# Nanobody mutants against a Cupriavidus DUF2188 domain-containing protein

Target, the DUF2188 domain-containing protein from Cupriavidus: MIMTSRNIHVMPDHDRGWAVTVEGPNGATVLFPTEAEAIAAGTDAAKQDGVELFIHDRDGWIRERNSFEPVKHCQS

Starting nanobody, numbered sequentially rather than by an antibody scheme: QVQLAESGGGLVQAGGSLRLSCAASGRAISSLDVGWFRQAPGKERDFVAGIIARSGGTYYADSVKGRFTITRDNYKNTLYLQMDSLKPEDTAVYYCKGIPASARYTEENSVWGQGTLVTVSS

Folding the sequences together gives this model.
């Protein structure tokens, strides 16, 4: 089994909704009507998977990065 | 100082393909969060696709998923956008954008290219 971490993105969808997307060409996308709902769902997914959450602004660019990765080894 | 330069735009028929390039200079592209945006006439600039510097993970706007592929070549220091199954609504000026992965995500820390025009005729 390959343990691959795929980060989670919260970004605007075409009209006025928000998408939670898993990184990668086959990454799942789930749509939400509001940013707050997408952030809540994305946060839960990122915490569960131990990956980073990237929150995008309305322009679609990254606004915020929240890490839920395990404690970094190099911090001794 | 980071600079980005797009190329590869042009006129293409609907259903066709085109590959855009964005050459980065001043910094390794692997150290940048990079992506493509587009702006159709009279519309706001919309996100198209991006790559996260550290993970290399890709993400796409829903409207282009399955049709467009973003890649980067760290050796050539270049970002690419392969656009397949093009539609008239893909007509826009396409821009690449980059920001150092270690920087705060602000427009002040961001770099834009000059843009390349893609026109898709029916």
């Amino acid at each position: 089994m390959i343990m691959t971490s795929r980060n989670i993105h919260v970004m605007p969808d075409h009209d006025r909704g928000w998408a939670v997307t898993v990184e990668g060409p086959n990454g799942a996308t789930v749509l939400f009507p509001t940013e707050a709902e997408a952030i809540a769902a994305g946060t839960d997914a990122a915490k569960q998977d131990g990956v980073e959450l990237f929150i995008h602004d309305r322009d679609g660019w990254i606004r915020e990065r929240n890490s839920f990765e395990p404690v970094k080894h190099c911090q001794s | 100082q980071v600079q980005l330069a797009e190329s590869g735009g042009g006129l293409v028929q609907a259903g066709g393909s085109l590959r855009l390039s964005c050459a980065a200079s001043g910094r390794a592209i692997s150290s940048l969060d990079v992506g493509w945006f587009r702006q159709a006439p009279g519309k706001e600039r919309d996100f198209v696709a991006g790559i996260i510097a550290r993970s290399g993970g890709t993400y796409y706007a829903d409207s282009v998923k399955g049709r467009f592929t973003i890649t980067r070549d760290n050796y050539k220091n270049t970002l690419y956008l392969q656009m397949d199954s093009l539609k008239p609504e893909d007509t826009a000026v396409y821009y690449c954008k980059g920001i150092p992965a270690s920087a705060r995500y602000t427009e002040e820390n961001s770099v834009w290219g000059q843009g390349t025009l893609v026109t898709v005729s029916s």

All structures, and all gains, losses and ties in binding, were computed rather than measured.

## CDR2 and the target's sheet

For R54K, the predicted change in binding was negligible, and the starting design remained the reference, the best design so far. R54, in the binder's CDR2, formed a salt bridge with E69 in a target loop, and lysine formed the same bridge. Either long, positively charged side chain appeared able to serve this acidic partner.

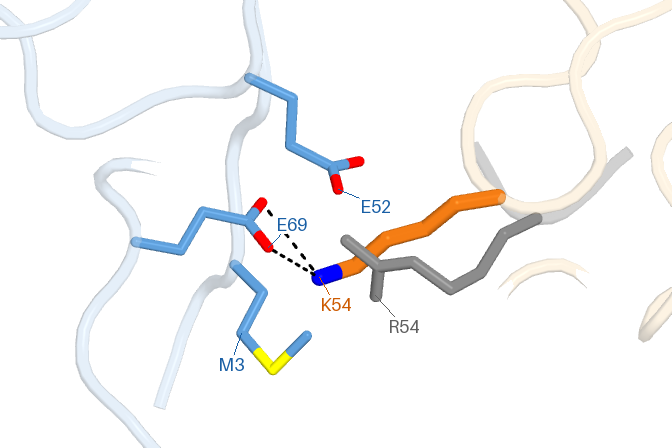
R54K near target M3, E52 and E69, with the old side chain in gray, the new one in orange and target residues in blue. In every panel, a dashed line is a polar contact in that particular model; a bond that most other predictions lack is treated as absent in the text.

The Y59Q mutant was expected to bind less avidly than the reference and was set aside. Binder Y59, also in CDR2, lay against the target's strand residues H9, M11 and H56, whereas the mutant could not be placed on the target with confidence. Glutamine can form hydrogen bonds but has no ring, and a broad aromatic face probably suited these histidine and methionine side chains better.

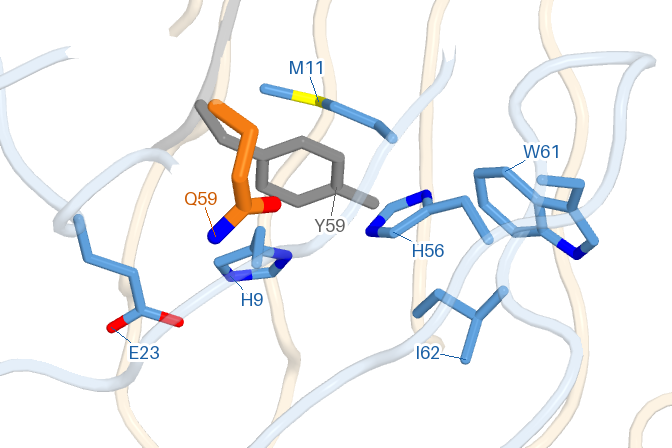
Y59Q laid onto the reference pose, with target H9, M11, H56, W61 and I62.

The verdict on I52V was that modelled binding was essentially unaffected, so isoleucine was kept. In CDR2, binder I52 touched target H9 and F54. Valine, one carbon shorter, still reached F54 but no longer H9, which suggested that this residue's contact with the histidine contributed little.

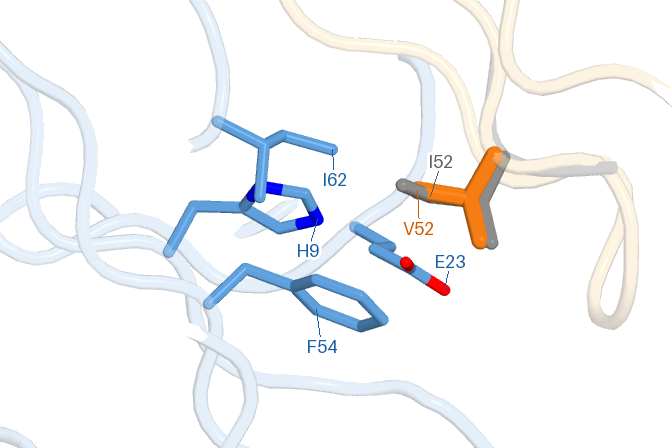
I52V among target H9, E23, F54 and I62.

S55I greatly loosened the binder's predicted grip and was not retained. The hydroxyl of binder S55, in CDR2, donated a hydrogen bond to E23 in a target loop, and with isoleucine no reliable complex emerged. A bulky hydrocarbon next to a carboxylate can crowd it and shield it from water while offering no polar partner, which may explain the loss.

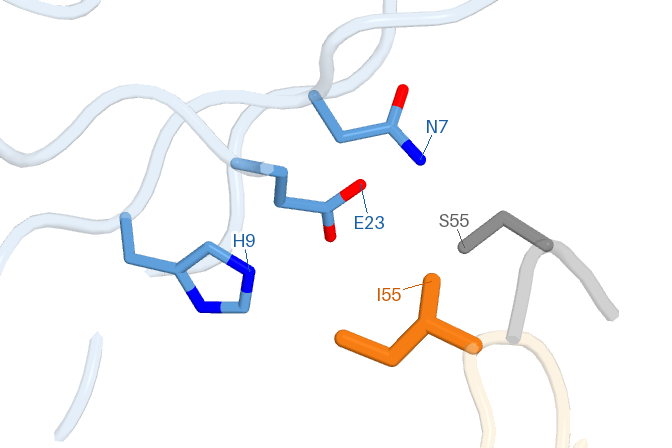
S55I beside target N7, H9 and E23.

When it came to I52M with Y105D, computed binding became much worse, and both mutations were dropped. In the reference, binder I52 met target H9 and F54, while Y105 in CDR3 rested along target I62, R63 and E64. The double mutant's position was uncertain. Aspartate would have removed a large packing surface and brought negative charge near E64, and methionine would have changed the fit against F54, but the two effects could not be separated.

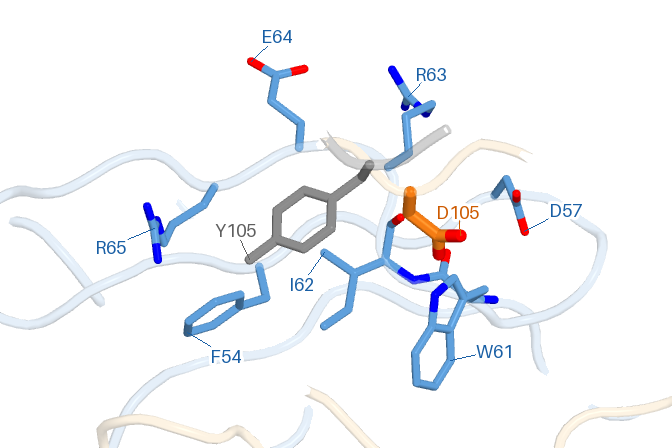
Y105D laid onto the reference pose, with target F54, D57 and W61 through R65.

For S55V with Y59F, the predicted change was a large decrease, and the reference stood. No dependable binding mode was found. Each mutation removed a hydroxyl from the binder: one had bonded to target E23, and the other tipped the ring lying against target H9, M11 and H56. Valine resembled the poorly tolerated isoleucine at position 55, so the result did not show that phenylalanine was harmful in itself.

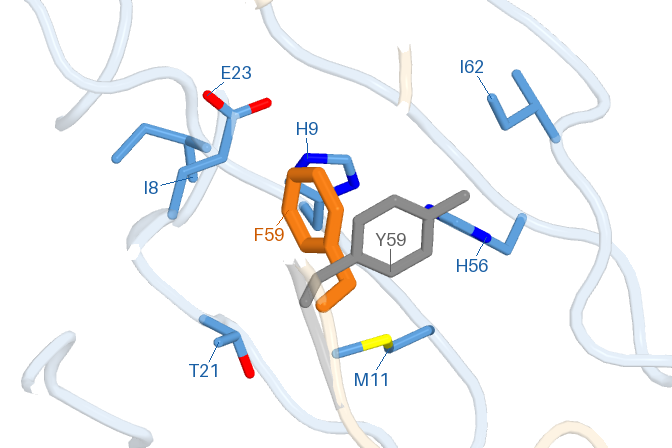
Y59F laid onto the reference pose, with target H9, M11, T21, E23, H56 and I62.

The S55G mutant was expected to bind about as avidly as the reference, which kept its serine. Glycine gave up the hydrogen bond to target E23 and only grazed target M3. That bond therefore seemed dispensable in this background, and the earlier cost of isoleucine more likely came from adding nonpolar bulk than from losing the hydroxyl.

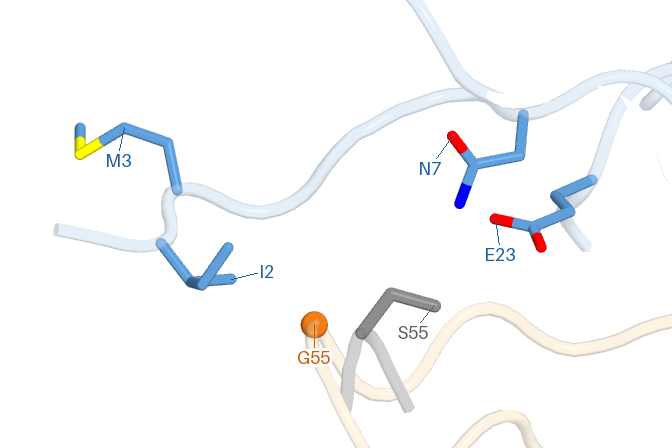
S55G near target I2, M3, N7 and E23.

## CDR3 and target residues 61 to 65

The outcome for Y105M was improved predicted binding, and this mutant became the reference. The binder's tyrosine had covered target I62, R63 and E64, and methionine extended that coverage to W61 and R65. Target R65 also gained a salt bridge with D33 in the binder's CDR1 and hydrogen bonds with the backbone of P100 and A103 in CDR3, although binder Y59 lost contact with target M11. A flexible, unbranched side chain may have followed this stretch more closely than a rigid ring, letting the neighboring loops settle around the arginine.

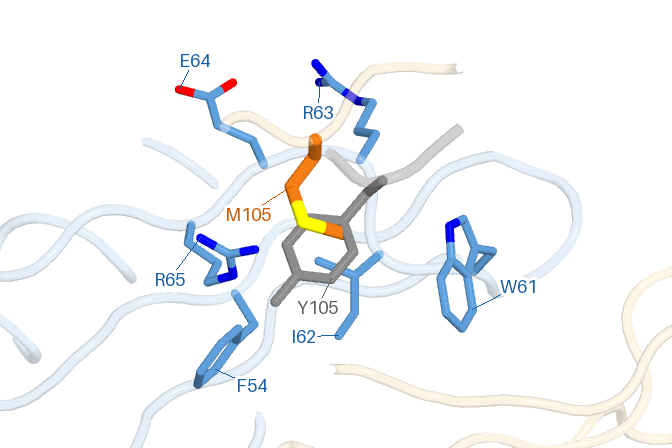
Y105M alongside target F54 and W61 through R65.

A103G loosened the modelled grip, and alanine was kept. The backbone of binder A103 had hydrogen-bonded to target R65, but glycine held no lasting contact. Other contacts shifted too: binder Y59 moved from target W61 and I62 toward H9 and M11, binder F47 lost target D59, and binder D62 gained a salt bridge with target R16. Since glycine has the same backbone groups, its extra flexibility probably unsettled the loop conformation that presented them.

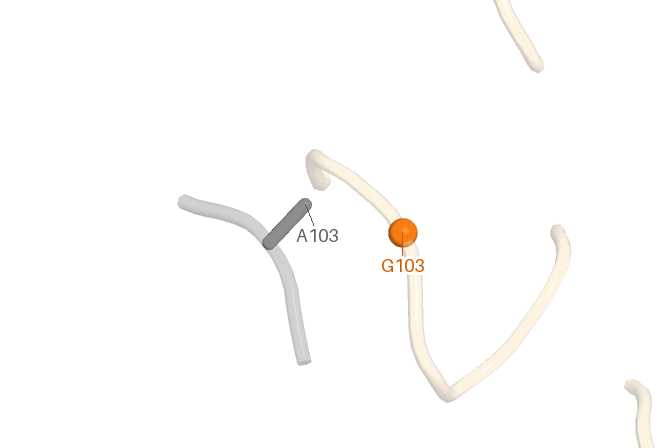
A103G, with no target residue close enough to be drawn.

## CDR2 and the surroundings of target W61

With G57W, predicted binding became much better, and the mutant took over as the reference. Binder G57, in CDR2, had only brushed target E23, whereas tryptophan spread over H9, M11 and E23. Binder D33 also gained contact with target I62, while framework D46 came near the like-charged target D59. The indole ring presumably covered a patch of the sheet that glycine had left open, including the methionine that binder Y59 had lost after Y105M, and this appeared to outweigh any repulsion.

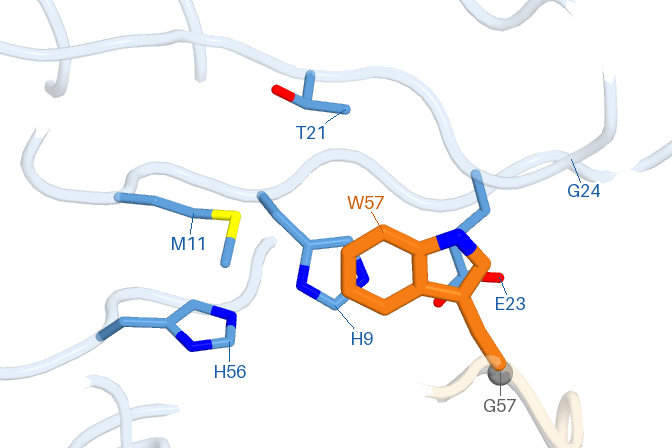
G57W among target H9, M11, T21, E23, G24 and H56.

For V34M with Y59W, the computed change was an increase, and both mutations entered the reference. Position 34, in the binder's CDR1, made only marginal contact with target W61 as either residue. Binder Y59 had by then been lying against target H56 and W61. Tryptophan kept those contacts, added M11 and I62, and hydrogen-bonded to H56 and the backbone of G60, while binder D33 and I52 lost touch with I62. The larger ring and its polar NH offered the likelier explanation for the gain, but neither mutation was tested alone.

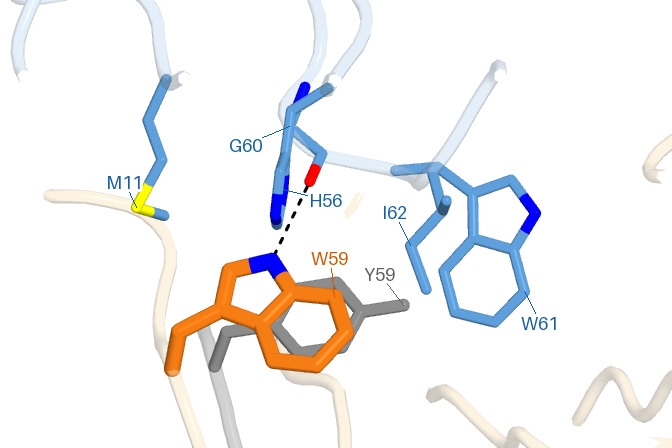
Y59W with target M11, H56, G60, W61 and I62.

The mutant combining S55G and K97R was expected to bind less avidly than the reference and was discarded. Glycine again gave up the bond to target E23, with no steady contact in its place. At the base of the binder's CDR3, arginine leaned against target W61 just as lysine had. The earlier neutrality of S55G cast suspicion on K97R, but the serine might have mattered more once W57 also touched E23. The contacts did not settle which mutation was responsible.

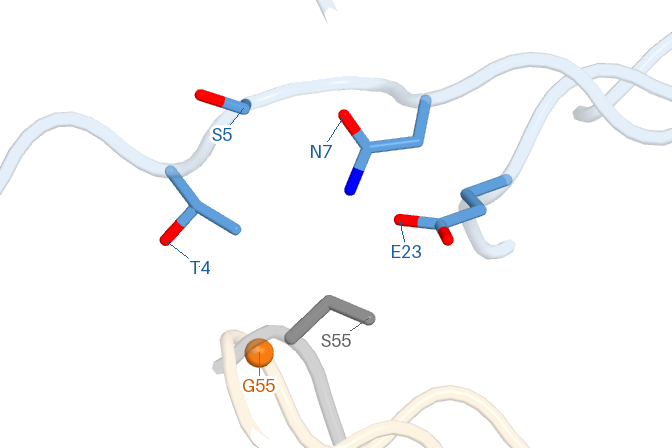
S55G near target T4, S5, N7 and E23.

The verdict on S55T was little change in predicted binding, and serine stayed. Threonine preserved the binder's hydrogen bond to target E23 and added some packing against it. A small branched side chain thus seemed acceptable here, at least when it carried a hydroxyl for the carboxylate.

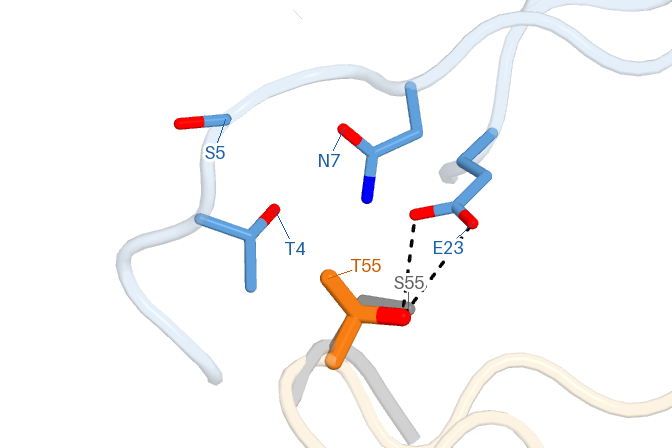
S55T near target T4, S5, N7 and E23.

Together, W57L and K97Y greatly loosened the predicted grip, and neither was kept. Binder W57 had covered target H9, M11 and E23, and K97 had rested against target W61, but the mutant yielded no trustworthy arrangement. Leucine lacks the broad, flat face of tryptophan, while tyrosine would have replaced a slender cation with a rigid ring beside W61. Either change, or both, could have caused the loss.

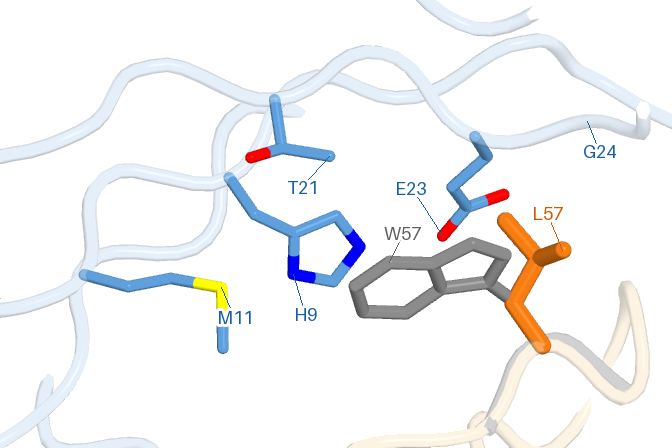
W57L laid onto the reference pose, with target H9, M11, T21, E23 and G24.

In the case of G35W, modelled binding became much worse, and glycine was retained. Binder G35, at the end of CDR1, made only slight contact with target W61, and the mutant could not be docked convincingly. Target W61 was already flanked by binder F37, F47 and K97, so the missing side chain at position 35 probably left room that it needed. Unlike position 57, this glycine did not appear to mark free space.

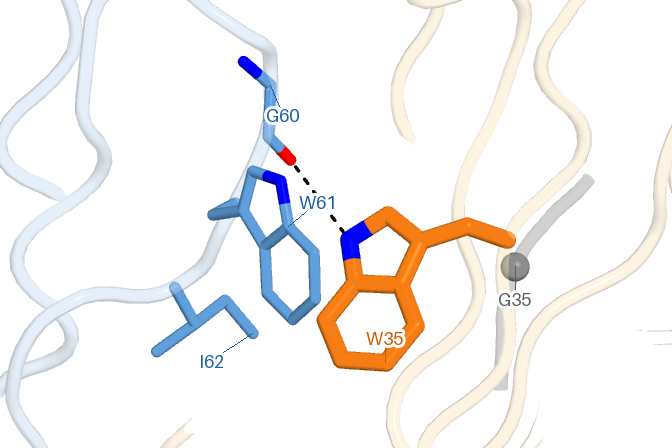
G35W beside target G60, W61 and I62.

For W59L with A103W, the predicted change was a large decrease, leaving the reference in place. Leucine kept only the packing against target H56, losing M11, W61, I62 and the hydrogen bonds made by binder W59. Tryptophan at position 103 lost the backbone bond to target R65 and found no stable contact, and binder M105 also parted from R65. Binder D33 and I52 regained target I62, apparently without compensating. Both regions had been disturbed, so the loss could not be assigned to one mutation.

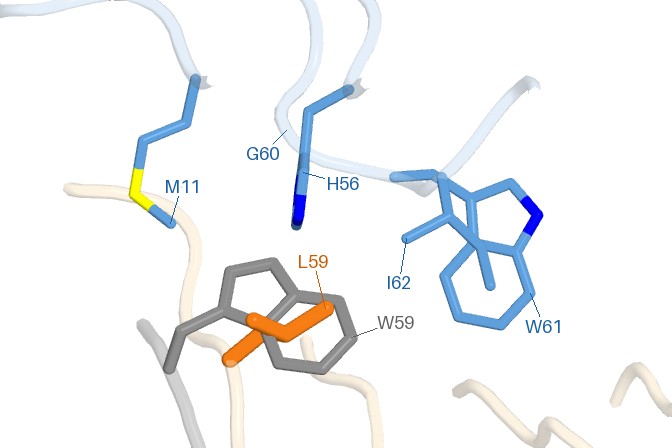
W59L with target M11, H56, G60, W61 and I62.

## The tips of CDR3 and CDR2

The A101S mutant was expected to bind about as avidly as the reference and was not adopted. Binder A101, in CDR3, hydrogen-bonded to target R65 through its backbone, and serine did the same. The added hydroxyl found no partner on the target, consistent with a position that worked through its main chain.

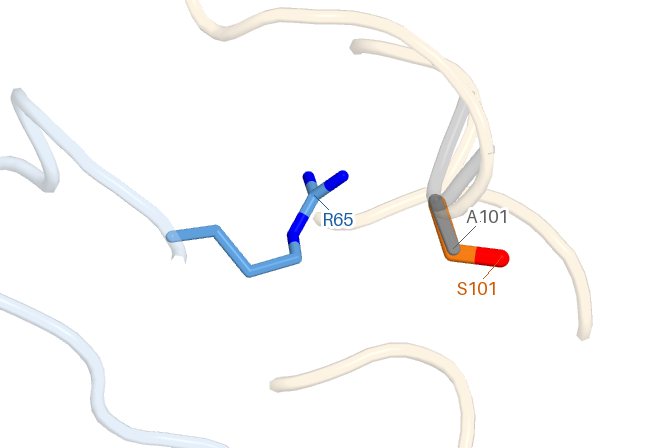
A101S next to target R65.

The outcome for S55D was poorer predicted binding, so serine was kept. Aspartate traded the binder's hydrogen bond with target E23 for one with target N7 and placed its negative charge close to E23. Repulsion between the carboxylates probably outweighed the new bond.

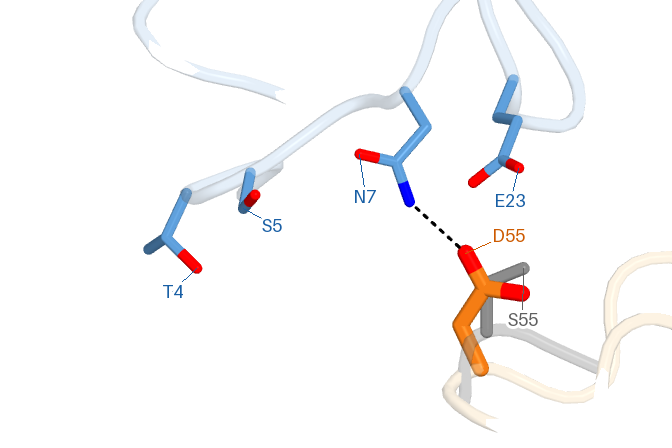
S55D near target T4, S5, N7 and E23.

S102F left the computed grip much as it was and was not carried forward. Binder position 102, in CDR3, only skimmed target R65 as either serine or phenylalanine. The ring probably pointed away from the interface, where its size neither helped nor hindered.

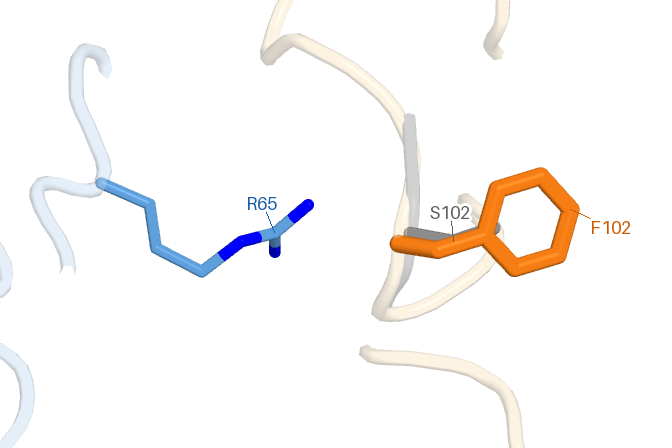
S102F next to target R65.

## The interface as a whole

The best design carried V34M, G57W, Y59W and Y105M. It was predicted to bind far better than the starting nanobody, and its interface was modelled with confidence.

Final nanobody: QVQLAESGGGLVQAGGSLRLSCAASGRAISSLDMGWFRQAPGKERDFVAGIIARSGWTWYADSVKGRFTITRDNYKNTLYLQMDSLKPEDTAVYYCKGIPASARMTEENSVWGQGTLVTVSS

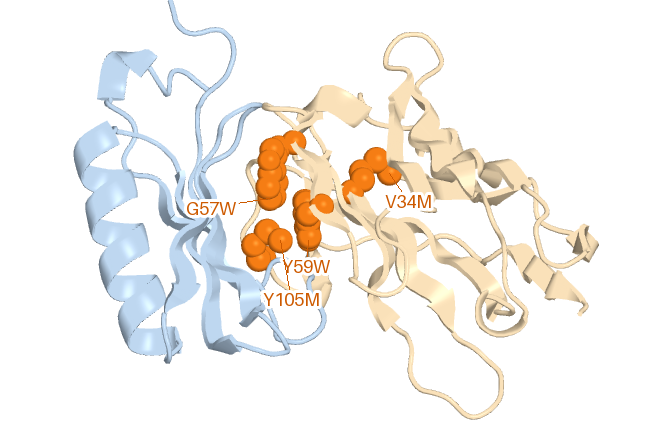
The final complex, with the target in pale blue, the binder in pale orange and the side chains that differ from the start as orange spheres.

The predictions favored broad aromatic coverage of the target's sheet by CDR2. Tryptophan at binder position 57, over target H9, M11 and E23, gave the clearest gain. Tryptophan at position 59, introduced alongside V34M, reached from target M11 and H56 to the loop at G60 through I62 and combined packing with hydrogen bonds. Mutants with smaller side chains at these positions fared worse, although most carried a second mutation.

Along target residues 61 to 65, the models preferred a flexible, nonpolar methionine at binder position 105. Target R65 was held by the acidic binder D33 and the backbone of A101 and A103, with alanine preferred to glycine at 103. Target W61 sat among binder F37, F47, K97, W59 and M105, and appeared to need the room left by G35. Elsewhere, binder position 52 accepted isoleucine or valine against target F54, position 54 accepted arginine or lysine opposite target E69, and positions 101 and 102 tolerated the substitutions tried.

Beside target E23, the predictions favored a small, uncharged residue at binder position 55, with serine or threonine the safest choices. They argued against nonpolar bulk or negative charge there, against a large side chain at position 35, and against changes that pulled the CDR3 backbone away from target R65.